Engineer: What is the target?

Analyst: A hemerythrin-like domain-containing protein from Actinomycetes, possibly just one domain of it. The site is mostly helical, with hydrophobic side chains bordered by charged ones. Every structure and outcome here is a computed prediction, not a measurement.

Engineer: The target sequence is: MTAPNVSSAKDVVDYLTAQHESIKSLFIETLDAADAETREQAFTRLRTMLAVHETAEEMVVHPRVRRKVEGGTQIADDRLAEEHDAKVQLADIEKLPIDSAEFSKALIHLQAAVLEHAQHEEELEFTALESTLDADELAKLAEAVAVAERIAPTHPHPGVESAAANFAAGPFASMVDRARDALGGFFK

Our starting 64-residue minibinder, the first parent, is: NLEDDIIVLFLLKTLIEIVSILARAAGDNPPKEAKEDSEYYLTGLHKVFPDNKIVKKYIKEVFQ

Computed backbone of the complex, before any changes:
């Protein structure tokens, strides 16, 4: 399963919903992998897509919901708490041997949490954005998400999100690591 | 330090691009949307780089 392409998506809801489907497929691919090497490759793609997806939502989507949607502060804050918990779980999973029973058990638990989180986003945030914003606005959000993905971290960075006052700090700490990697040749 | 300044400028370039895209979609009040998004992003950047002079300069310009 390949990552969705923003250029083929109608708008941000279409784009992010397609990413949810790709994430679901990557969980299955990782859990069903025949050997440790194949599982590690699938897990690397899953981890990367989860981290990038959640960061782009934190930068672009959740702030829009908070400002534009009735009750949006609580809707966005609940999503941030879910994302924090998922980041903690994913960070812990990264420490486990890829071929261990503990890895598989923890990944199944994370899968359930992520699927529930995706359902909450689709039912509460995406539905509300579609009813509140027009087609041009939704298309521009997709463009903004794609740009945010360019600097999003590819690993979880828990502990710097949730609560409105700290919301913005979470993705930026992670983005410094991504920027340093992207600029690595410049700094040598 | 210089490495931090280069990272800050790299991030700011991308964040300004995001703000510009969202302002073009803002409907009734593009300057207000740009200011709110800029405040949000600069607040986050400031927490990562609390003593960075470039970040402080942009905060002064945007939050006034």
């Amino acid at each position: 399963m390949t990552a969705p392409n923003v250029s083929s998506a109608k708008d941000v809801v279409d784009y992010l919903t397609a990413q949810h489907e790709s994430i679901k497929s990557l969980f299955i691919e990782t859990l069903d992998a025949a050997d440790a090497e194949t599982r590690e490759q699938a897990f690397t793609r899953l981890r990367t897509m989860l981290a990038v997806h959640e960061t782009a939502e934190e930068m672009v989507v959740h702030p829009r919901v908070r400002r534009k949607v009735e009750g949006g502060t609580q809707i966005a804050d609940d999503r941030l708490a879910e994302e924090h918990d998922a980041k903690v779980q994913l960070a812990d999973i990264e420490k486990l041997p890829i071929d261990s029973a503990e890895f598989s058990k923890a990944l199944i638990h994370l899968q359930a949490a992520v699927l529930e989180h995706a359902q909450h986003e689709e039912e509460l945030e995406f539905t509300a954005l579609e009813s509140t914003l027009d087609a041009d606005e939704l298309a521009k959000l997709a463009e903004a998400v794609a740009v945010a993905e360019r600097i999003a971290p590819t690993h979880p960075h828990p502990g710097v999100e949730s609560a409105a006052a700290n919301f913005a700090a979470g993705p930026f700490a992670s983005m410094v690591d991504r920027a340093r990697d992207a600029l690595g040749g410049f700094f040598k | 330090n210089l490495e931090d300044d280069i990272i800050v400028l790299f991030l700011l370039k991308t964040l300004i691009e995001i703000v510009s895209i969202l302002a073009r979609a803002a409907g009734d009040n593009p300057p207000k949307e740009a200011k709110e998004d800029s405040e949000y992003y600069l607040t986050g950047l400031h927490k990562v780089f609390p003593d960075n002079k470039i970040v402080k300069k942009y905060i002064k310009e945007v939050f006034q």

Binder Ala26 grazes target Glu137, and Asp37 forms salt bridges with target Arg64 and Arg67. Is predicted binding gained or reduced with Ala26Ile and Asp37Glu?

Analyst: Greatly reduced. Glu37 keeps both bridges, while Ile26 presses against target Arg64, Glu137, Lys140 and Leu141. Nearby binder residues lose contacts, suggesting crowding, though neither substitution is isolated.

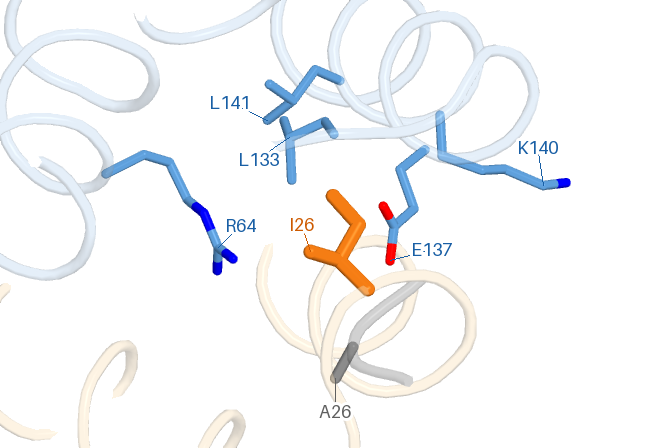
Ala26Ile near target Arg64, Glu137, Lys140 and Leu141, with the old side chain gray, the new orange and target residues blue. Only one of the repeated predictions is pictured each time, with dashes for its possible hydrogen bonds; the text goes by what most predictions agree on, which may be fewer bonds.

Engineer: Binder Thr14 touches target Ile151. Tyr40 hydrogen-bonds to the target's Glu58 backbone and touches Pro63, Phe167 and Ala168. Tyr58 has no lasting contact. Would dropping the Thr14Ile, Tyr40Phe, Tyr58Lys mutant mean missing a better binder?

Analyst: No, predicted binding is about the same. Ile14 still meets Ile151, and Lys58 stays clear. Phe40 keeps Pro63 and Phe167, so the lost hydrogen bond seems dispensable.

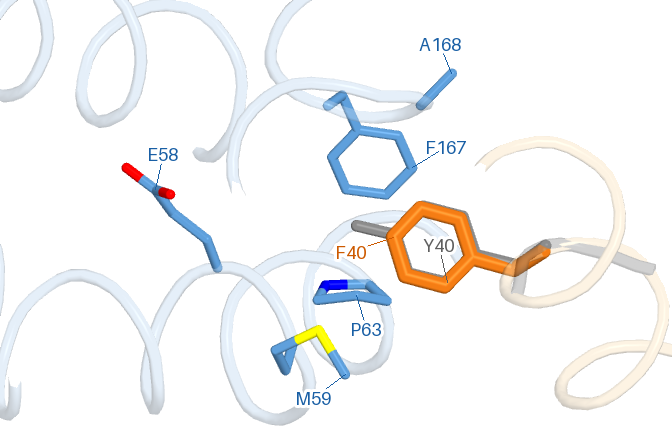
Tyr40Phe near target Glu58, Pro63, Phe167 and Ala168.

Engineer: Binder Glu17 touches target Val147 and pairs with Arg150, Asp37 bridges its two arginines, and Phe49 rests on target Val176. Imagine the parent with Glu17Leu, Asp37Tyr and Phe49Leu. How would affinity compare?

Analyst: It is predicted to be far lower. Leu17 keeps only Val147, and Leu49 hardly reaches Val176. Tyr37 touches target Pro63 and Arg67 and hydrogen-bonds to Arg64. Removing both acids from a basic border may contribute.

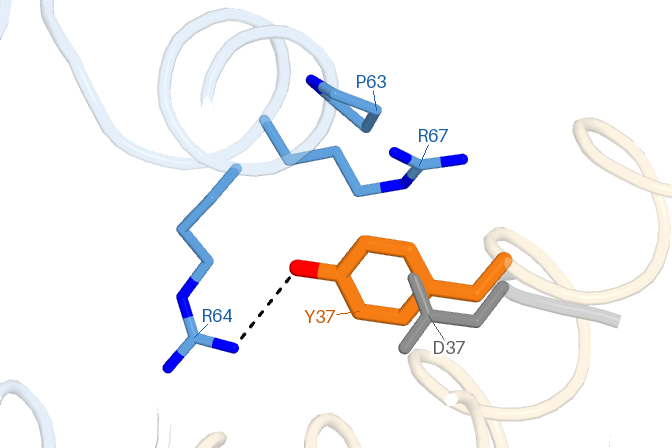
Asp37Tyr near target Pro63, Arg64 and Arg67.

Engineer: Binder Glu3 pairs with target Arg180 and touches Phe187. Lys47 hydrogen-bonds to the target's Ala165 backbone and touches Ala169. Weaker or stronger with Glu3Ile and Lys47Tyr?

Analyst: Neither, by prediction. Ile3 lies against target Leu183 and Phe187, and Tyr47 against Glu161 and Ala169. Binder Asp4 takes over the Arg180 bridge, perhaps compensating.

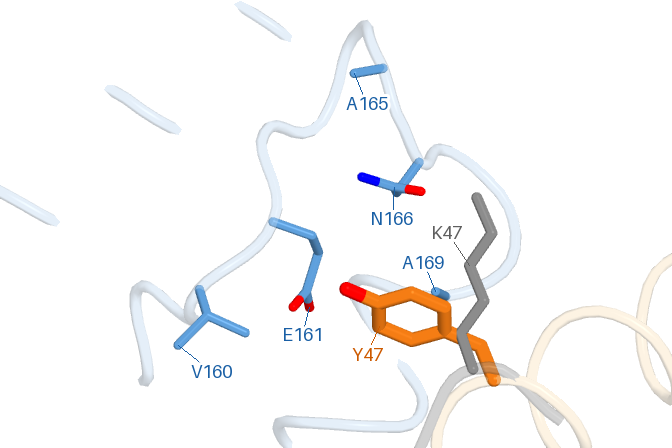
Lys47Tyr near target Glu161, Ala165 and Ala169.

Engineer: Binder Leu11 sits against target Ile151, Met175 and Ala179, and Glu17 against Val147 and Arg150. Do Leu11Met and Glu17Val compromise binding?

Analyst: Yes, predicted binding falls. Met11 keeps those contacts and adds target Val176, but Val17 cannot pair with Arg150. That loss is a plausible cause, although binder Glu3 also loses its bridge.

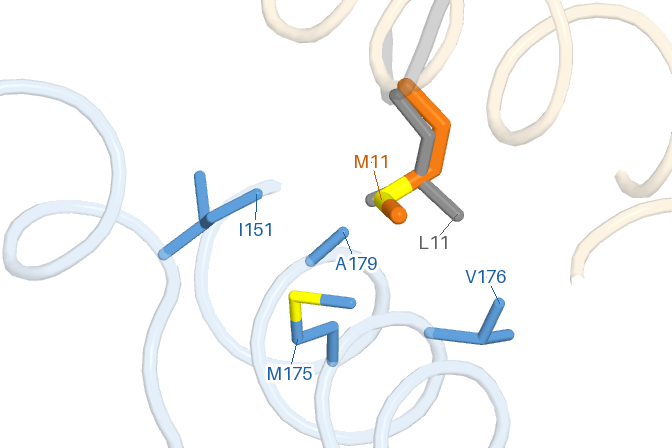
Leu11Met near target Ile151, Met175, Val176 and Ala179.

Engineer: Binder Leu15 only brushes target Met59, Ile151 and Phe172, while Glu3 and Lys47 retain their original contacts. Is binding gained or reduced with Glu3Pro, Leu15Phe and Lys47His?

Analyst: Predicted binding is essentially unchanged. Pro3 leaves the interface, His47 keeps Ala169, and Phe15 nestles against target Met59, Phe172 and Met175. This greasy patch apparently accommodates a ring.

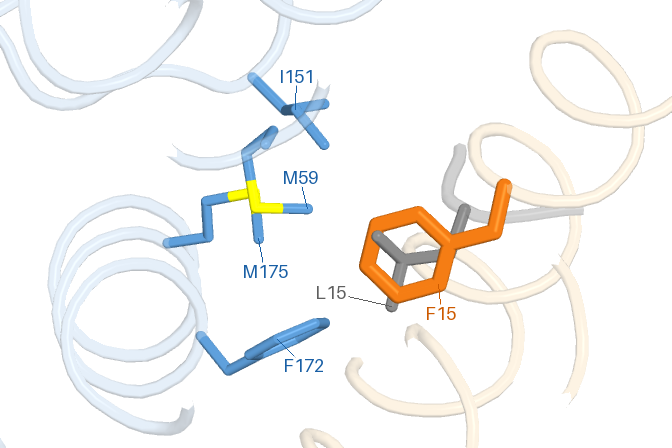
Leu15Phe near target Met59, Ile151, Phe172 and Met175.

Engineer: I'm tempted to skip Glu3Thr with Leu11Phe, which replaces Arg180's partner and the leucine against target Ile151, Met175 and Ala179. Would I miss an improvement?

Analyst: No, expected binding is similar. Thr3 touches target Leu183, and Phe11 reaches Ile151, Phe172, Met175 and Val176. Binder Phe10 loses some packing, possibly offsetting any benefit.

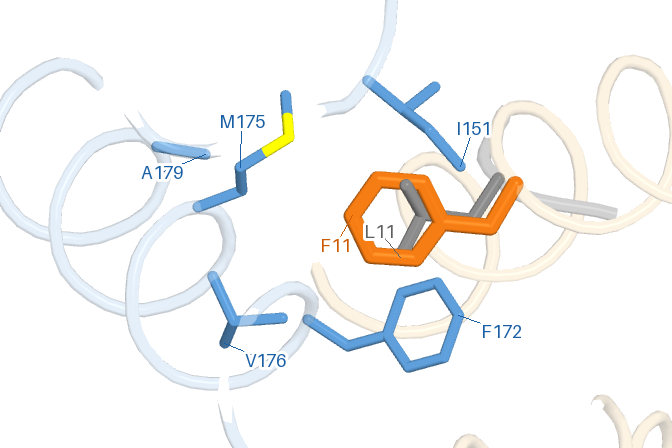
Leu11Phe near target Ile151, Phe172, Met175 and Val176.

Engineer: Binder Leu15 borders that greasy patch, and Leu22 fits against target Arg64, Leu141 and Ala144. How would affinity compare with Leu15Lys and Leu22Phe?

Analyst: Predicted affinity is much lower, and there is no reliable binding arrangement to inspect. Burying lysine's charge could be costly, as could forcing a ring into leucine's space.

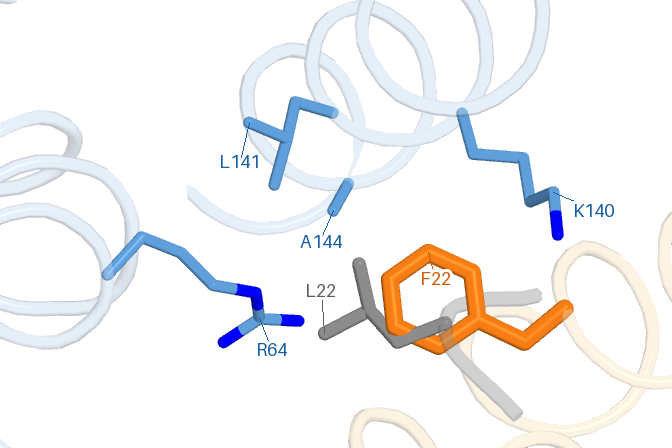
Leu22Phe near target Arg64, Lys140, Leu141 and Ala144.

Engineer: Binder Ala25 touches target Glu137 and Lys140, and Tyr40 bonds to the target's Glu58 backbone beside Pro63 and Phe167. Weaker or stronger with Ala25Gly and Tyr40Phe?

Analyst: Stronger, in the prediction, so this becomes the parent. Gly25 just skims target Asp136, Glu137 and Lys140, while Phe40 meets Met59, Pro63 and Phe167. Less bulk at 25 may let the helix settle. Tyr40Phe also appeared in a neutral mutant, so its share is uncertain.

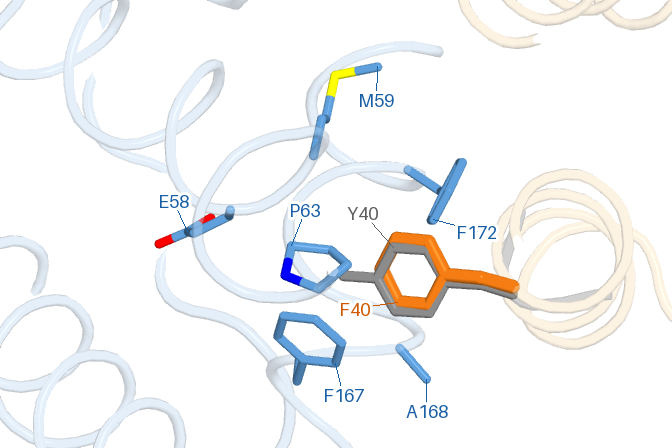
Tyr40Phe near target Met59, Pro63, Phe167 and Phe172.

Engineer: Binder Thr14 touches target Ile151, and Val48 touches Phe172 and Ala173. Do Thr14Val and Val48Ile compromise binding relative to this parent?

Analyst: No, they are predicted to match it. Val14 keeps Ile151, and Ile48 adds target Val176. These modest changes probably preserve the existing fit.

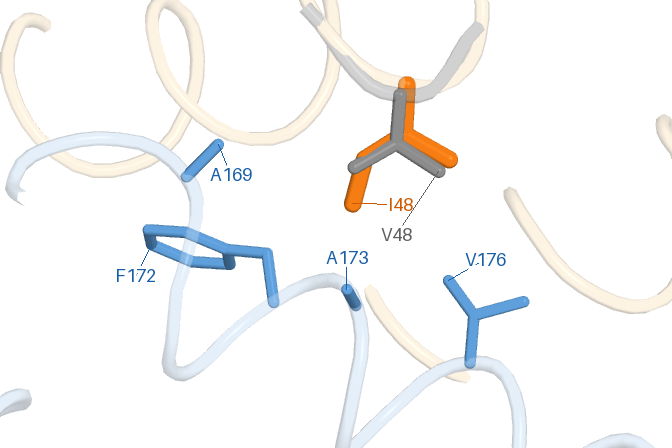
Val48Ile near target Phe172, Ala173 and Val176.

Engineer: Binder Glu36 pairs with target Arg67. Tyr41 hydrogen-bonds to the target's Met59 backbone and packs against Met59 and Phe172. Is binding gained or reduced with Glu36Met and Tyr41Ala?

Analyst: Predicted binding is sharply reduced, with no trustworthy placement for the binder. Alanine offers neither ring nor hydroxyl, which may remove an anchor, but the lost charge could matter too.

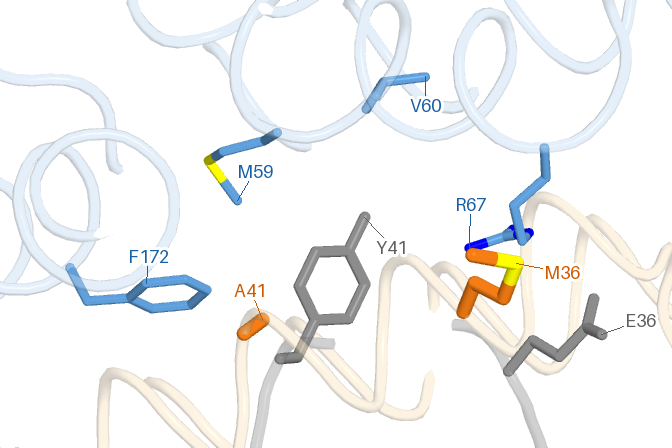
Tyr41Ala and Glu36Met laid onto the parent's pose, near target Met59, Val60, Arg67 and Phe172.

Engineer: Binder Ile7 touches target Val176 and Phe187, and Asp37 bridges Arg64 and Arg67. Would dropping Ile7Met with Asp37Gln cost me a better binder?

Analyst: No, modelled binding is about level. Met7 touches target Val176 and Arg180. Gln37 hydrogen-bonds to target Arg67 and the Met59 backbone, suggesting that polar contacts can stand in for charge here.

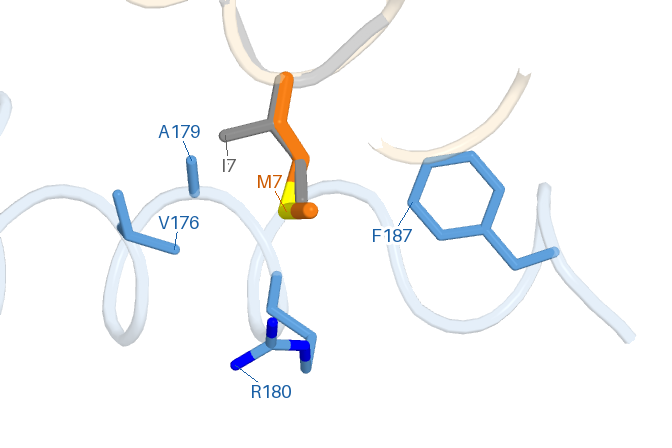
Ile7Met near target Val176, Arg180 and Phe187.

Engineer: Binder Glu3 pairs with target Arg180, and both it and Ile7 touch Phe187. Imagine Glu3Trp with Ile7Phe. How would affinity compare?

Analyst: It is predicted to be lower. Trp3 finds no stable partner, and Phe7 meets target Phe172 in place of Val176 and Phe187. Other contacts rearrange, so the rings may be displacing the first helix.

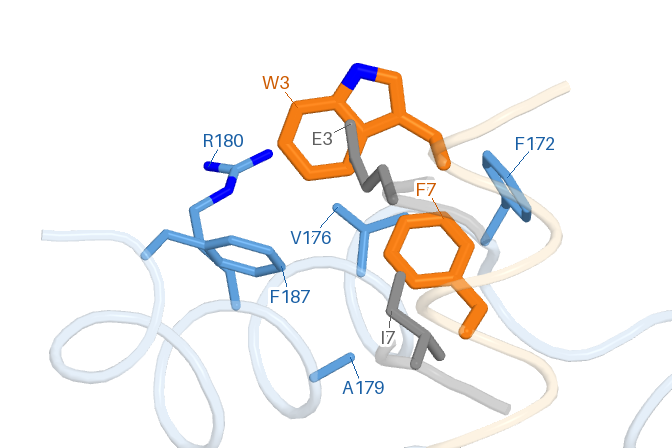
Ile7Phe and Glu3Trp near target Phe172, Val176, Arg180 and Phe187.

Engineer: Binder Thr14 touches target Ile151, while Pro30 and Lys32 have no persistent target contact. Weaker or stronger with Thr14Val, Pro30Gly and Lys32Glu?

Analyst: Predicted stronger, and all three carry into the new parent. Val14 keeps Ile151, Gly30 and Glu32 stay clear, and binder Glu36 loses its bridge to target Arg67. The contacts don't explain the gain, and Thr14Val was earlier part of a neutral mutant.

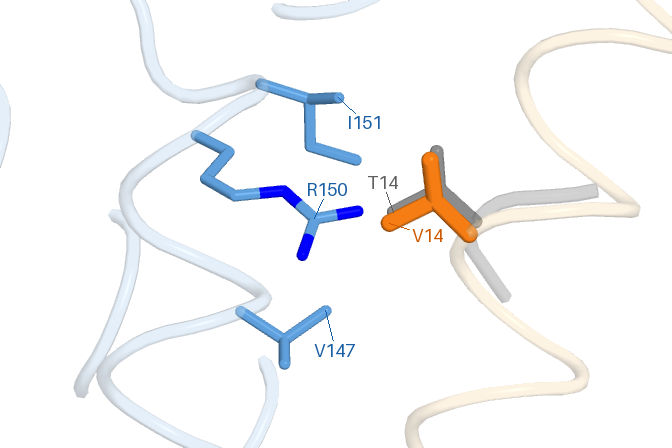
Thr14Val near target Val147, Arg150 and Ile151.

Engineer: Binder Ile6 touches target Phe187, and Val48 touches Phe172 and Ala173. Do Ile6Arg and Val48Ile compromise binding?

Analyst: No, predicted binding matches the parent's. Arg6 only grazes target Leu183, and Ile48 keeps both contacts. Packing at position 6 seems to matter little.

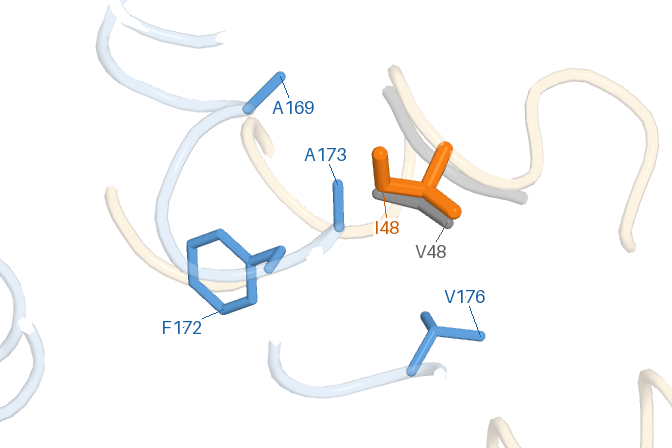
Val48Ile near target Phe172, Ala173 and Val176.

Engineer: Which design comes out best?

Analyst: The one carrying Thr14Val, Ala25Gly, Pro30Gly, Lys32Glu and Tyr40Phe. It is predicted to bind far better than the start, with a confidently modelled interface. Its sequence is: NLEDDIIVLFLLKVLIEIVSILARGAGDNGPEEAKEDSEFYLTGLHKVFPDNKIVKKYIKEVFQ

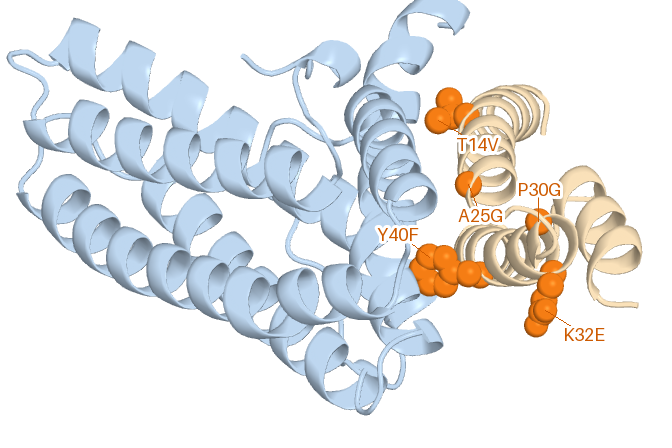
The final complex, with the target pale blue, the binder pale orange and side chains differing from the start as orange spheres.

Engineer: What does this target want from a binder?

Analyst: The predictions favor a hydrophobic face with acidic edges. On the binder's first helix, Phe10 and Val14 cover target Ile151, Leu11 meets Val176, and Ile18, Ile21 and Leu22 cover the stretch from Lys140 to Ala148. Binder Leu15, Phe40, Tyr41 and Val48 surround target Phe172, with Tyr41 also bonding to the Met59 backbone.

At the edges, they favor binder Glu17 opposite target Arg150, Glu33 opposite Arg67 and Lys68, and aspartate or glutamine at 37, facing Arg67. Small residues suit binder positions 25 and 26, while 6, 47 and 48 tolerate some change.

Because substitutions come in groups, the cautions are tentative: avoid charge at binder position 15, added bulk at 22, 26 or 37, paired rings at 3 and 7, and removing Glu17's acid or Tyr41's ring.